# Recognition of a strand and its flanking loops on a DUF3168 protein

An exposed β-strand poses an awkward chemical problem. Its backbone offers hydrogen-bonding groups that water already satisfies, and its nonpolar side chains may lie among charged ones, so a partner must cover the first kind without stranding the second. The target here, a DUF3168 domain-containing protein from Hyphomicrobiales, presents such a surface to a 79-residue helical minibinder. All structures and binding effects described below are computed, not measured.

Target sequence: MTHAAFALQKAVYALLSGDADLTSLTGGPRVHDGPPRDAPVPFVALDPVVTRNADGDIAPIEEHSLTLAVLSRAGGKREVYAITERIVALLHDADLALDGHRLVGLRAERQEVRQLADKKSFRGDLRFRAVTEPLV

Starting binder: MYEELLRILDEFAKELSENAVKRVRKIQRVLRQPGKPPSIRTLEVSFEFHFGDPRISPQERRAARRFFRRALRRLRAAQ

The predicted pose of the binder on its target:
Amino acid sequence: MTHAAFALQKAVYALLSGDADLTSLTGGPRVHDGPPRDAPVPFVALDPVVTRNADGDIAPIEEHSLTLAVLSRAGGKREVYAITERIVALLHDADLALDGHRLVGLRAERQEVRQLADKKSFRGDLRFRAVTEPLV
Amino acid sequence: MYEELLRILDEFAKELSENAVKRVRKIQRVLRQPGKPPSIRTLEVSFEFHFGDPRISPQERRAARRFFRRALRRLRAAQ
């Protein structure tokens, strides 16, 4: 069960952390698996992939929810929008190679940017949906 | 194995909106993957996933679903 979720998270992390344009937008290697402690801003944090069975008991096709958060402290929304836009460009309809699984589809479902209580920080929340099939 | 379905999908795409054509292309990409071919059930799930895009009108989605299910039924009967 968890092998598809791990394969998906690994592929997403590799894609985002390996993208030179995203790295330039964040000013360094700023993609994290889970919320970082005391990490420099801006950053991207990947939440754990949530998986459920999307089909019957014979061919266990799985559906996944992938959520990412972007934190920015640039005094305006331009930075958080640029970073979220690049992430969507990289992931929406992406054809990712997954260990032991076929990626049937990957799509962006929700994007939200909000200002935080300090009036200087901005948070972008991104949600993606994916479907996978085991290859074995 | 799915060469006829790929051709049928090309013909159907000629009648679709630009957004729906993009959805057909994603389904065709799944069909063209090297190695183990996808099961018919995976193709059904792929259709519902890709045509679940909110930019596809409900009318166009219904017509596409009827078409796709008919094509898959023919493939099952040929096996």
């Amino acid at each position: 069960m968890t092998h598809a979720a791990f394969a998906l998270q690994k592929a997403v992390y590799a894609l985002l952390s390996g993208d030179a344009d995203l790295t330039s937008l964040t000013g360094g290697p700023r993609v994290h698996d889970g919320p970082p402690r005391d990490a420099p801003v801006p950053f991207v944090a990947l939440d754990p992939v949530v998986t459920r069975n999307a089909d019957g008991d014979i061919a266990p096709i799985e559906e996944h929810s992938l959520t990412l958060a972007v934190l920015s402290r640039a005094g305006g929304k331009r930075e958080v929008y640029a970073i979220t836009e690049r992430i969507v460009a990289l992931l929406h309809d992406a054809d990712l190679a997954l260990d032991g699984h076929r990626l049937v589809g990957l799509r962006a479902e929700r994007q939200e940017v909000r200002q935080l209580a300090d009036k200087k920080s901005f948070r972008g929340d991104l949600r993606f949906r994916a479907v996978t099939e085991p290859l074995v | 194995m799915y060469e006829e379905l790929l051709r049928i999908l090309d013909e159907f795409a000629k009648e679709l909106s630009e957004n729906a054509v993009k959805r057909v292309r994603k389904i065709q990409r799944v069909l063209r993957q090297p190695g183990k071919p996808p099961s018919i059930r995976t193709l059904e799930v792929s259709f519902e996933f890709h045509f679940g895009d909110p930019r596809i009108s409900p009318q166009e989605r219904r017509a596409a679903r009827r078409f796709f299910r008919r094509a898959l039924r023919r493939l099952r009967a040929a096996q």

In the starting model, the binder's second helix faces Asp93 and Asp95 in a target loop. The binder loop that follows meets target Arg102, and the third helix lies against the strand running from there to Arg107, as well as neighbouring Val131 and Glu133. Each round tests substitutions in the best design so far, called the current lead. Substituted positions always belong to the binder.

## 1. Thr42Ala + Phe49Tyr

In the presence of Thr42Ala + Phe49Tyr, predicted binding is diminished, and the starting design remains the current lead. Both positions lie in the third helix. Alanine cannot make the hydrogen bond from Thr42 to target Glu133 and rests on target Val104 instead. Tyrosine covers the same patch as phenylalanine (target Gly105 to Arg107, Arg129 and Val131) but loses the backbone hydrogen bond to Arg107. Binder His50 also loses its bond to the Val104 backbone. Either substitution could be responsible.

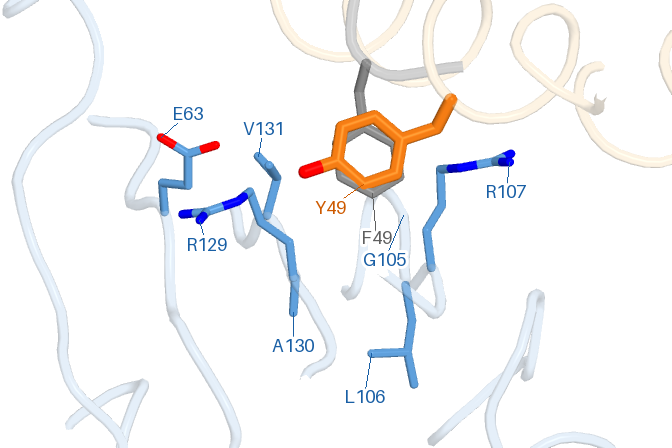
Phe49Tyr near target Gly105 to Arg107 and Arg129 to Val131, with the old side chain gray, the new one orange and target residues blue. Each close-up shows one of several predicted models, with close polar atoms joined by dashes; the text goes by what most predictions agree on, which may be fewer bonds.

## 2. Leu31Ile + Lys36Arg

Built from the starting design, the Leu31Ile + Lys36Arg variant is the stronger predicted binder and becomes the current lead. Position 31, in the second helix, makes no lasting target contact with either side chain. In the loop, Arg36 keeps the backbone hydrogen bond to target Arg102, and now also lies against target Leu135 and bonds to its backbone. Arginine's reach and broad donor group plausibly explain the gain, although Ile31 may contribute indirectly.

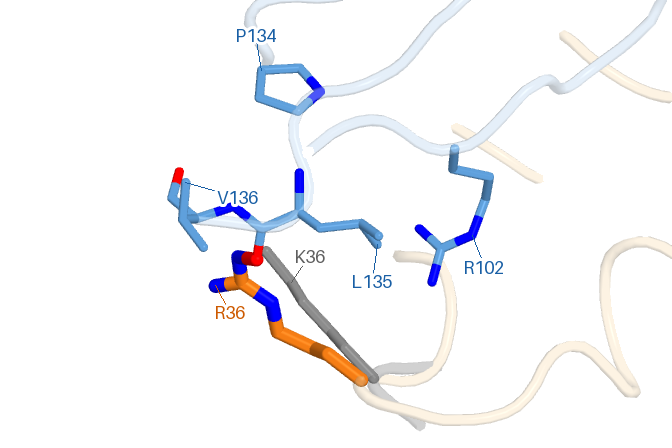
Lys36Arg beside target Arg102, Pro134, Leu135 and Val136.

## 3. Arg29Lys + Arg36Phe + Pro38Trp

With Arg29Lys + Arg36Phe + Pro38Trp, predicted binding goes down sharply. Lys29, in the second helix, preserves the salt bridge to target Asp95, so suspicion falls on the loop. Phe36 still touches target Leu135, but the hydrogen bonds to Leu135 and Arg102 are gone. Trp38 abandons the contact that proline makes with Arg102. Aromatic bulk seems a poor replacement for hydrogen bonding and a constrained backbone.

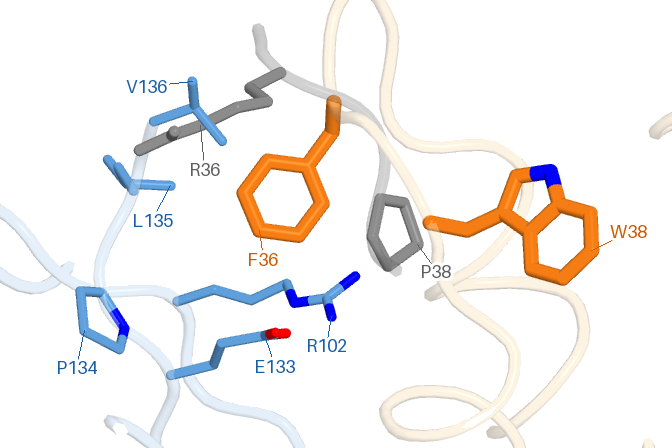
Arg36Phe and Pro38Trp with target Arg102 and Glu133 to Val136.

## 4. Glu11Lys + Glu18Lys + Gln33Arg

The Glu11Lys + Glu18Lys + Gln33Arg variant is predicted to bind less well. The charge reversals, in the first and second helices, fall outside the interface. Gln33, in the loop, hydrogen-bonds to target Arg102 and the backbone of target Leu103, whereas Arg33 merely leans on Arg102. A neutral amide can both accept and donate hydrogen bonds, which probably suits this cationic neighbourhood better than another guanidinium.

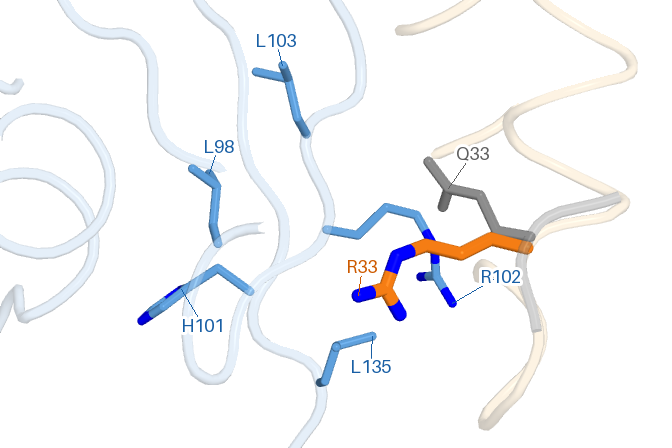
Gln33Arg near target Leu98, His101, Arg102, Leu103 and Leu135.

## 5. Val21Ala + Lys26Leu + Ser46Ala

Of the current lead and the Val21Ala + Lys26Leu + Ser46Ala variant, the better predicted binder is the variant, which is carried forward. Position 21 is away from the target, and position 46 only grazes target Val104. Leu26, in the second helix, still rests on target Asp93 but gives up lysine's bond to the Asp93 backbone and its salt bridge to Asp95.

Neighbouring binder residues adjust. Lys22 pairs with Asp93, and Arg29 exchanges its Asp95 salt bridge for a hydrogen bond to the Asp93 backbone. Relief of crowding among positive side chains may help, but no substitution is tested alone.

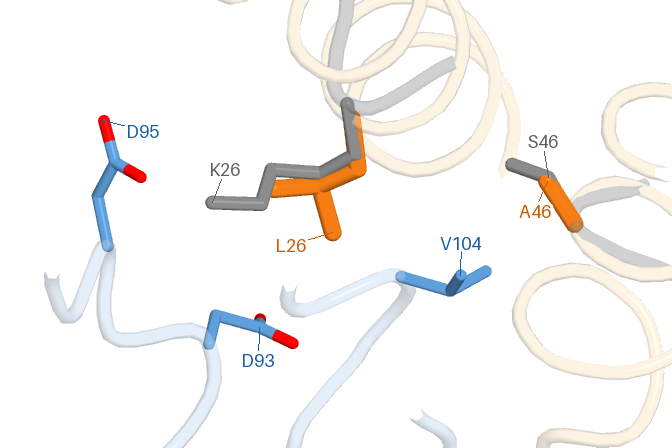
Lys26Leu and Ser46Ala with target Asp93, Asp95 and Val104.

## 6. Arg36Gln + Arg41Ser + Phe49Pro

In the presence of Arg36Gln + Arg41Ser + Phe49Pro, predicted binding is greatly diminished. The variant finds no reliable placement, so only the lead's contacts can be read. There, Arg36 bonds to the target backbone at Arg102 and Pro134 and pairs with Glu133, while Arg41 merely brushes target Ile61. Proline at 49 removes the ring covering the target strands and may distort the third helix, making it a likely but unproven cause.

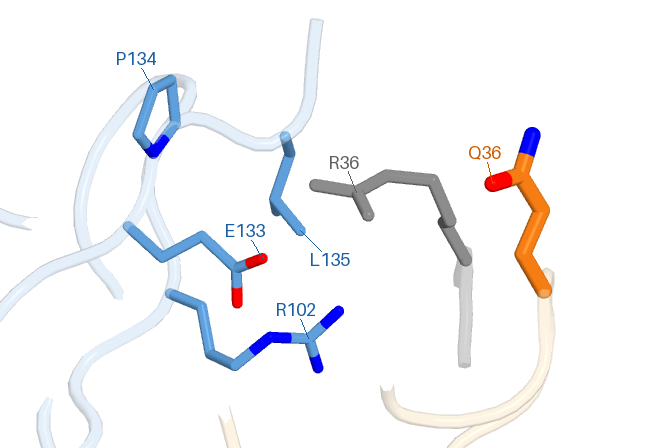
Arg36Gln, with the variant laid onto the earlier design's pose, near target Arg102 and Glu133 to Leu135.

## 7. Arg29Glu + Phe49Leu

The Arg29Glu + Phe49Leu variant, built from the current lead, is the weaker predicted binder. Arg29 donates hydrogen bonds to the backbone of target Asp93 and Ala94; glutamate loses these and brings negative charge close to Asp95. Leu49 remains on the target strands and touches Val104, but loses Leu106, Arg129 and the backbone bond to Arg107. A new salt bridge from binder Asp53 to Arg107 apparently cannot make up for both changes.

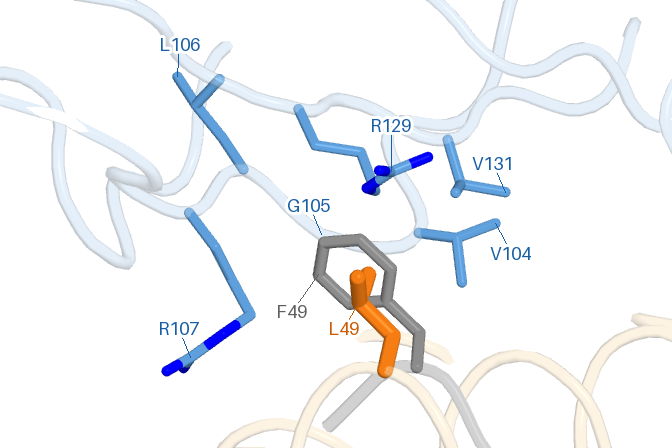
Phe49Leu against target Val104 to Arg107, Arg129 and Val131.

## 8. Gln33Pro + Arg41Ala

With Gln33Pro + Arg41Ala, predicted binding goes down. Position 41, in the third helix, only skims target Ile61 before and after. Proline at 33 has no side-chain polar group and loses all of glutamine's contacts with target Arg102 and Leu103. As in round 4, loss of the amide is the most evident explanation.

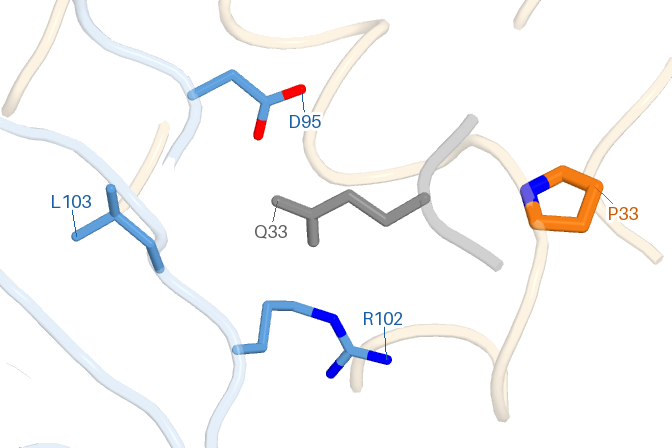
Gln33Pro near target Asp95, Arg102 and Leu103.

## 9. Gln33Val + Arg36Asp + Pro38Glu

The Gln33Val + Arg36Asp + Pro38Glu variant is predicted to bind much less well. Acidic residues might seem natural partners for target Arg102, yet neither Asp36 nor Glu38 settles against the target, and Val33 hardly reaches Arg102. The loop's hydrogen bonds disappear, and new contacts elsewhere, including a salt bridge from binder Arg29 to target Asp95, do not compensate. Recognition here seems to depend on geometry more than on opposite charge.

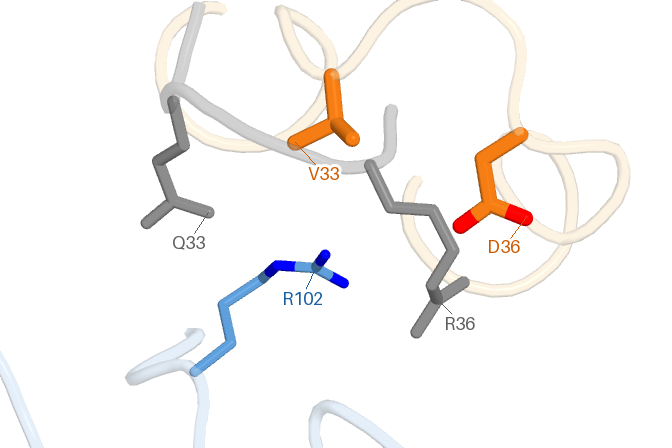
Arg36Asp and Gln33Val near target Arg102, with the old binder laid onto the new pose.

## 10. Glu15Lys + Val24Ile

Between the current lead and the Glu15Lys + Val24Ile variant, neither is clearly the better predicted binder, so the lead stays. These positions, in the first and second helices, have no persistent target contact in either design. A remote charge reversal and one extra methylene group appear to be tolerated together.

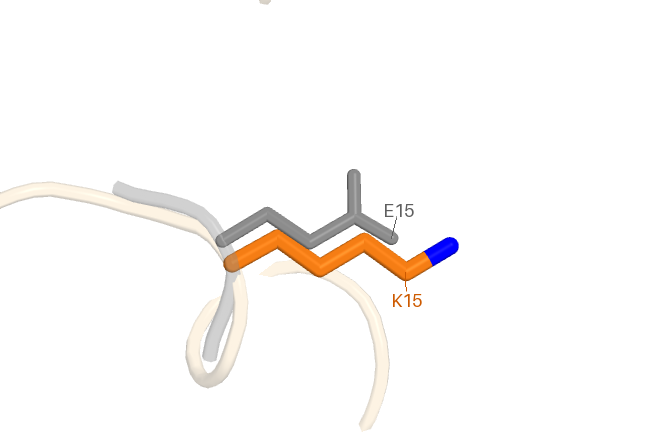
Glu15Lys, with no target residue near enough to be drawn.

## 11. Leu26Phe + Arg29Ile

In the presence of Leu26Phe + Arg29Ile, predicted binding is diminished. Phe26 lies against target Asp93 as leucine does, though binder Lys22 no longer packs there. Ile29 scarcely meets target Asp95 and cannot replace arginine's hydrogen bonds to the Asp93 and Ala94 backbone. Together with round 7, this suggests that position 29 needs a long hydrogen-bond donor.

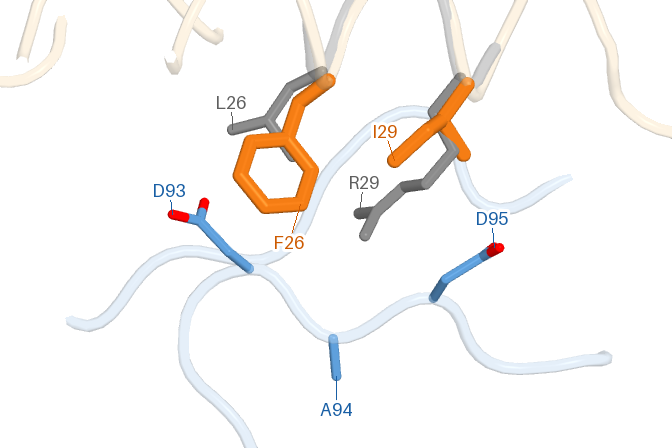
Arg29Ile and Leu26Phe beside target Asp93, Ala94 and Asp95.

## 12. Arg23Lys + Leu26Lys + Gln33Arg

Derived from the current lead, the Arg23Lys + Leu26Lys + Gln33Arg variant is the weaker predicted binder. Lys23 retains the salt bridge to target Asp93. Lys26 recovers its original contacts and the rearrangement of round 5 reverses: binder Lys22 leaves Asp93, and Arg29 returns to pairing with target Asp95. Meanwhile, Arg33 replaces glutamine's hydrogen bonds with a like charge close to target Arg102. Either that repulsion or the reversal could account for the result.

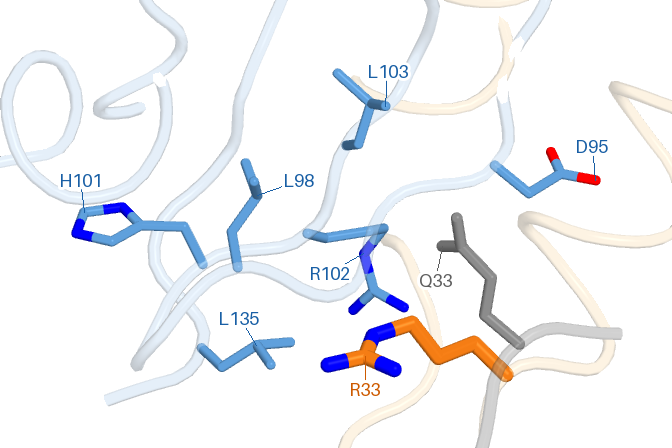
Gln33Arg among target Asp95, Leu98, His101 to Leu103 and Leu135.

## 13. Leu26Val + Thr42Arg + Phe49Glu

With Leu26Val + Thr42Arg + Phe49Glu, predicted binding drops steeply, and no dependable complex emerges. In the lead, these positions meet target Asp93, Glu133 and the patch around Gly105, respectively. Glu49 would put a carboxylate where a nonpolar ring lies, probably at a high cost in lost hydration. The shorter Val26 and bulkier Arg42 may share the blame.

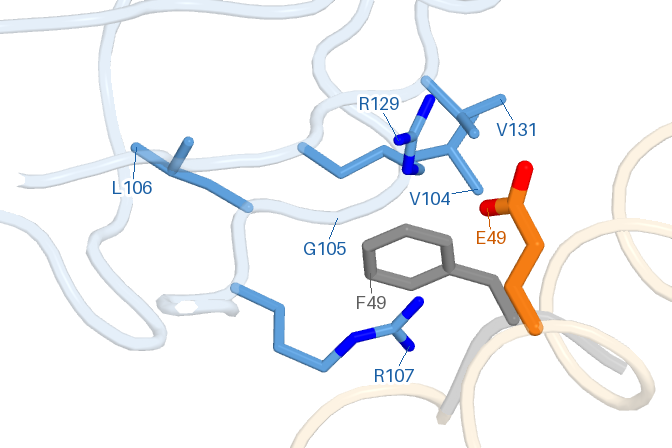
Phe49Glu, with the variant laid onto the earlier design's pose, near target Val104 to Arg107, Arg129 and Val131.

## 14. Lys22Arg + Leu26Tyr

The Lys22Arg + Leu26Tyr variant is predicted to bind about as well as the current lead, which is retained. Arg22 loses lysine's salt bridge to target Asp93. Tyr26 keeps contact with Asp93, extends to target Gly105 and hydrogen-bonds to the Ala94 backbone. Binder Arg29 loses its own bond to Ala94, and Gln33 its bond to target Leu103. The gains and losses may simply cancel.

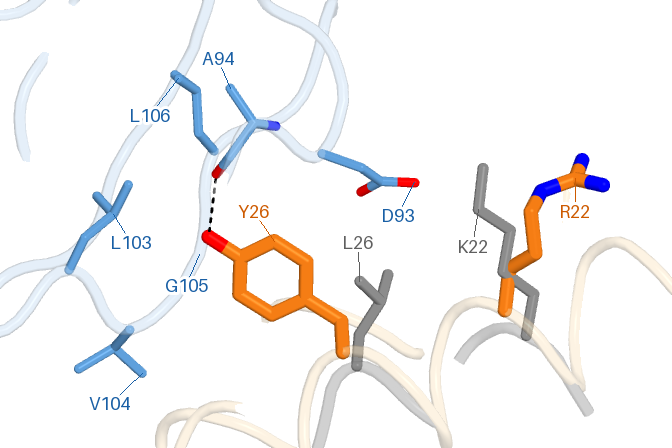
Leu26Tyr and Lys22Arg with target Asp93, Ala94 and Leu103 to Leu106.

## 15. Thr42Gln + Arg55Ala

Of the current lead and the Thr42Gln + Arg55Ala variant, the lead is by far the better predicted binder. Gln42 keeps threonine's hydrogen bond and packing with target Glu133, although binder Arg36 loses its salt bridge to that residue. Binder Arg55, in a loop after the third helix, has only a glancing contact with target His92, which alanine forfeits. These modest changes do not explain so large a decline.

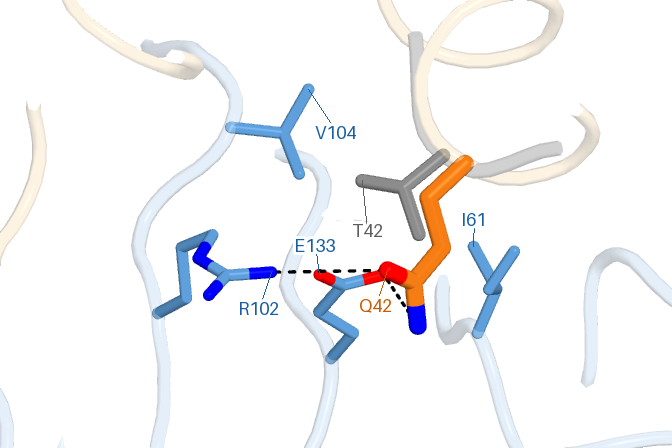
Thr42Gln near target Ile61, Arg102, Val104 and Glu133.

## 16. Met1Gly + Pro37Lys + Gly52Ala

In the presence of Met1Gly + Pro37Lys + Gly52Ala, predicted binding is enhanced, and the variant becomes the current lead. Position 1 is off the interface, while positions 37 and 52 remain at the fringes of target Arg102 and Arg107. Elsewhere, binder Arg41 comes to rest on target Asp55 and Phe49 adds target Ala130, though Lys22 packs less against Asp93. Alanine may steady the third helix better than glycine, but the contacts identify no single cause.

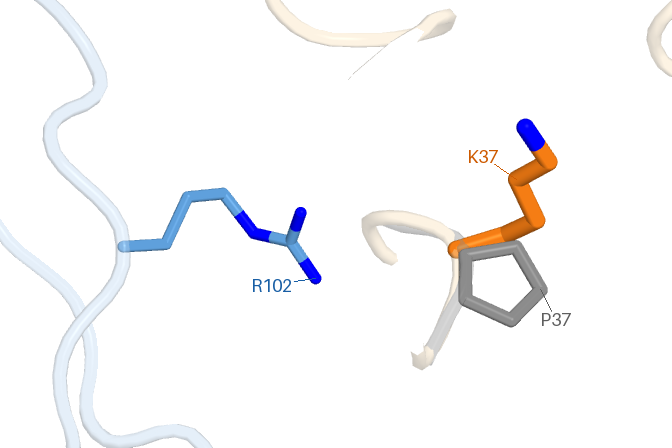
Pro37Lys beside target Arg102.

## 17. Pro38Arg + Arg41Asn

Built from the current lead, the Pro38Arg + Arg41Asn variant is the weaker predicted binder. Arg38 gains a salt bridge to target Glu133 but places positive charge beside target Arg102. Binder Gln33 loses its hydrogen bond to Arg102, and Arg36 its bond to the target's Pro134 backbone. Asn41, shorter and neutral, gives up the salt bridge to target Asp55. The new ion pair apparently costs more than it returns.

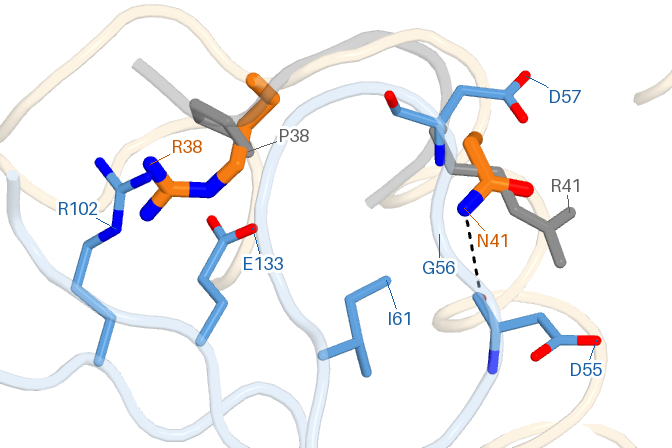
Arg41Asn and Pro38Arg with target Asp55 to Asp57, Ile61, Arg102 and Glu133.

## The final design and the requirements of the site

The best design is that of round 16, carrying the substitutions of rounds 2, 5 and 16. It is predicted to bind far better than the starting design, with a confidently modelled interface.

Final binder: GYEELLRILDEFAKELSENAAKRVRLIQRVIRQPGRKPSIRTLEVAFEFHFADPRISPQERRAARRFFRRALRRLRAAQ

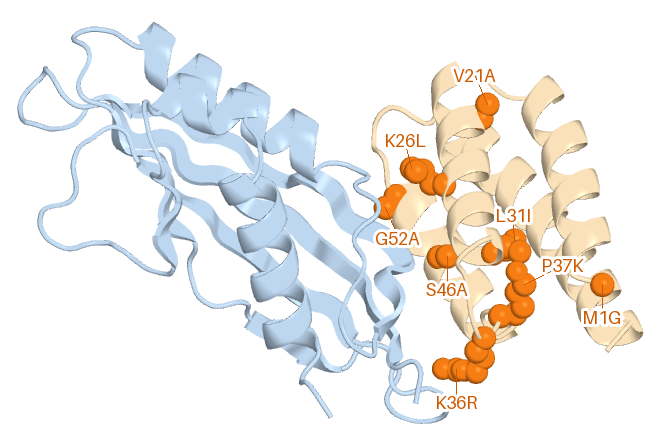
The final complex, with the target pale blue, the binder pale orange and side chains that differ from the start as orange spheres.

Because every round changes several residues, individual preferences remain inferences. On the target strands, the predictions favor binder Phe49 covering Gly105 to Arg107 and Arg129 to Val131; variants with tyrosine, leucine, proline or glutamate there all fare worse. Around it, binder Val30 and Val45 supply nonpolar contacts with target Val104 and Ile61, and His50 bonds to the Val104 backbone. Compact, polar Thr42 meets target Glu133, and Arg41 can reach target Asp55.

Around target Arg102, the predictions favor a neutral amide at binder position 33, arginine at 36 to reach the target backbone at Pro134 and Leu135, and proline at 38. At the acidic target loop, they favor basic residues at 22 and 23, an uncharged residue such as leucine at 26, and a long donor at 29 for the Asp93 and Ala94 backbone.

The changes to avoid are positive charge at 33 or 38, acidic or aromatic replacements at 36 and 38, an acidic or purely nonpolar residue at 29, and loss of the phenyl ring at 49. Across this site, the predictions favor preserving hydrogen bonds to the target backbone over adding salt bridges at their expense.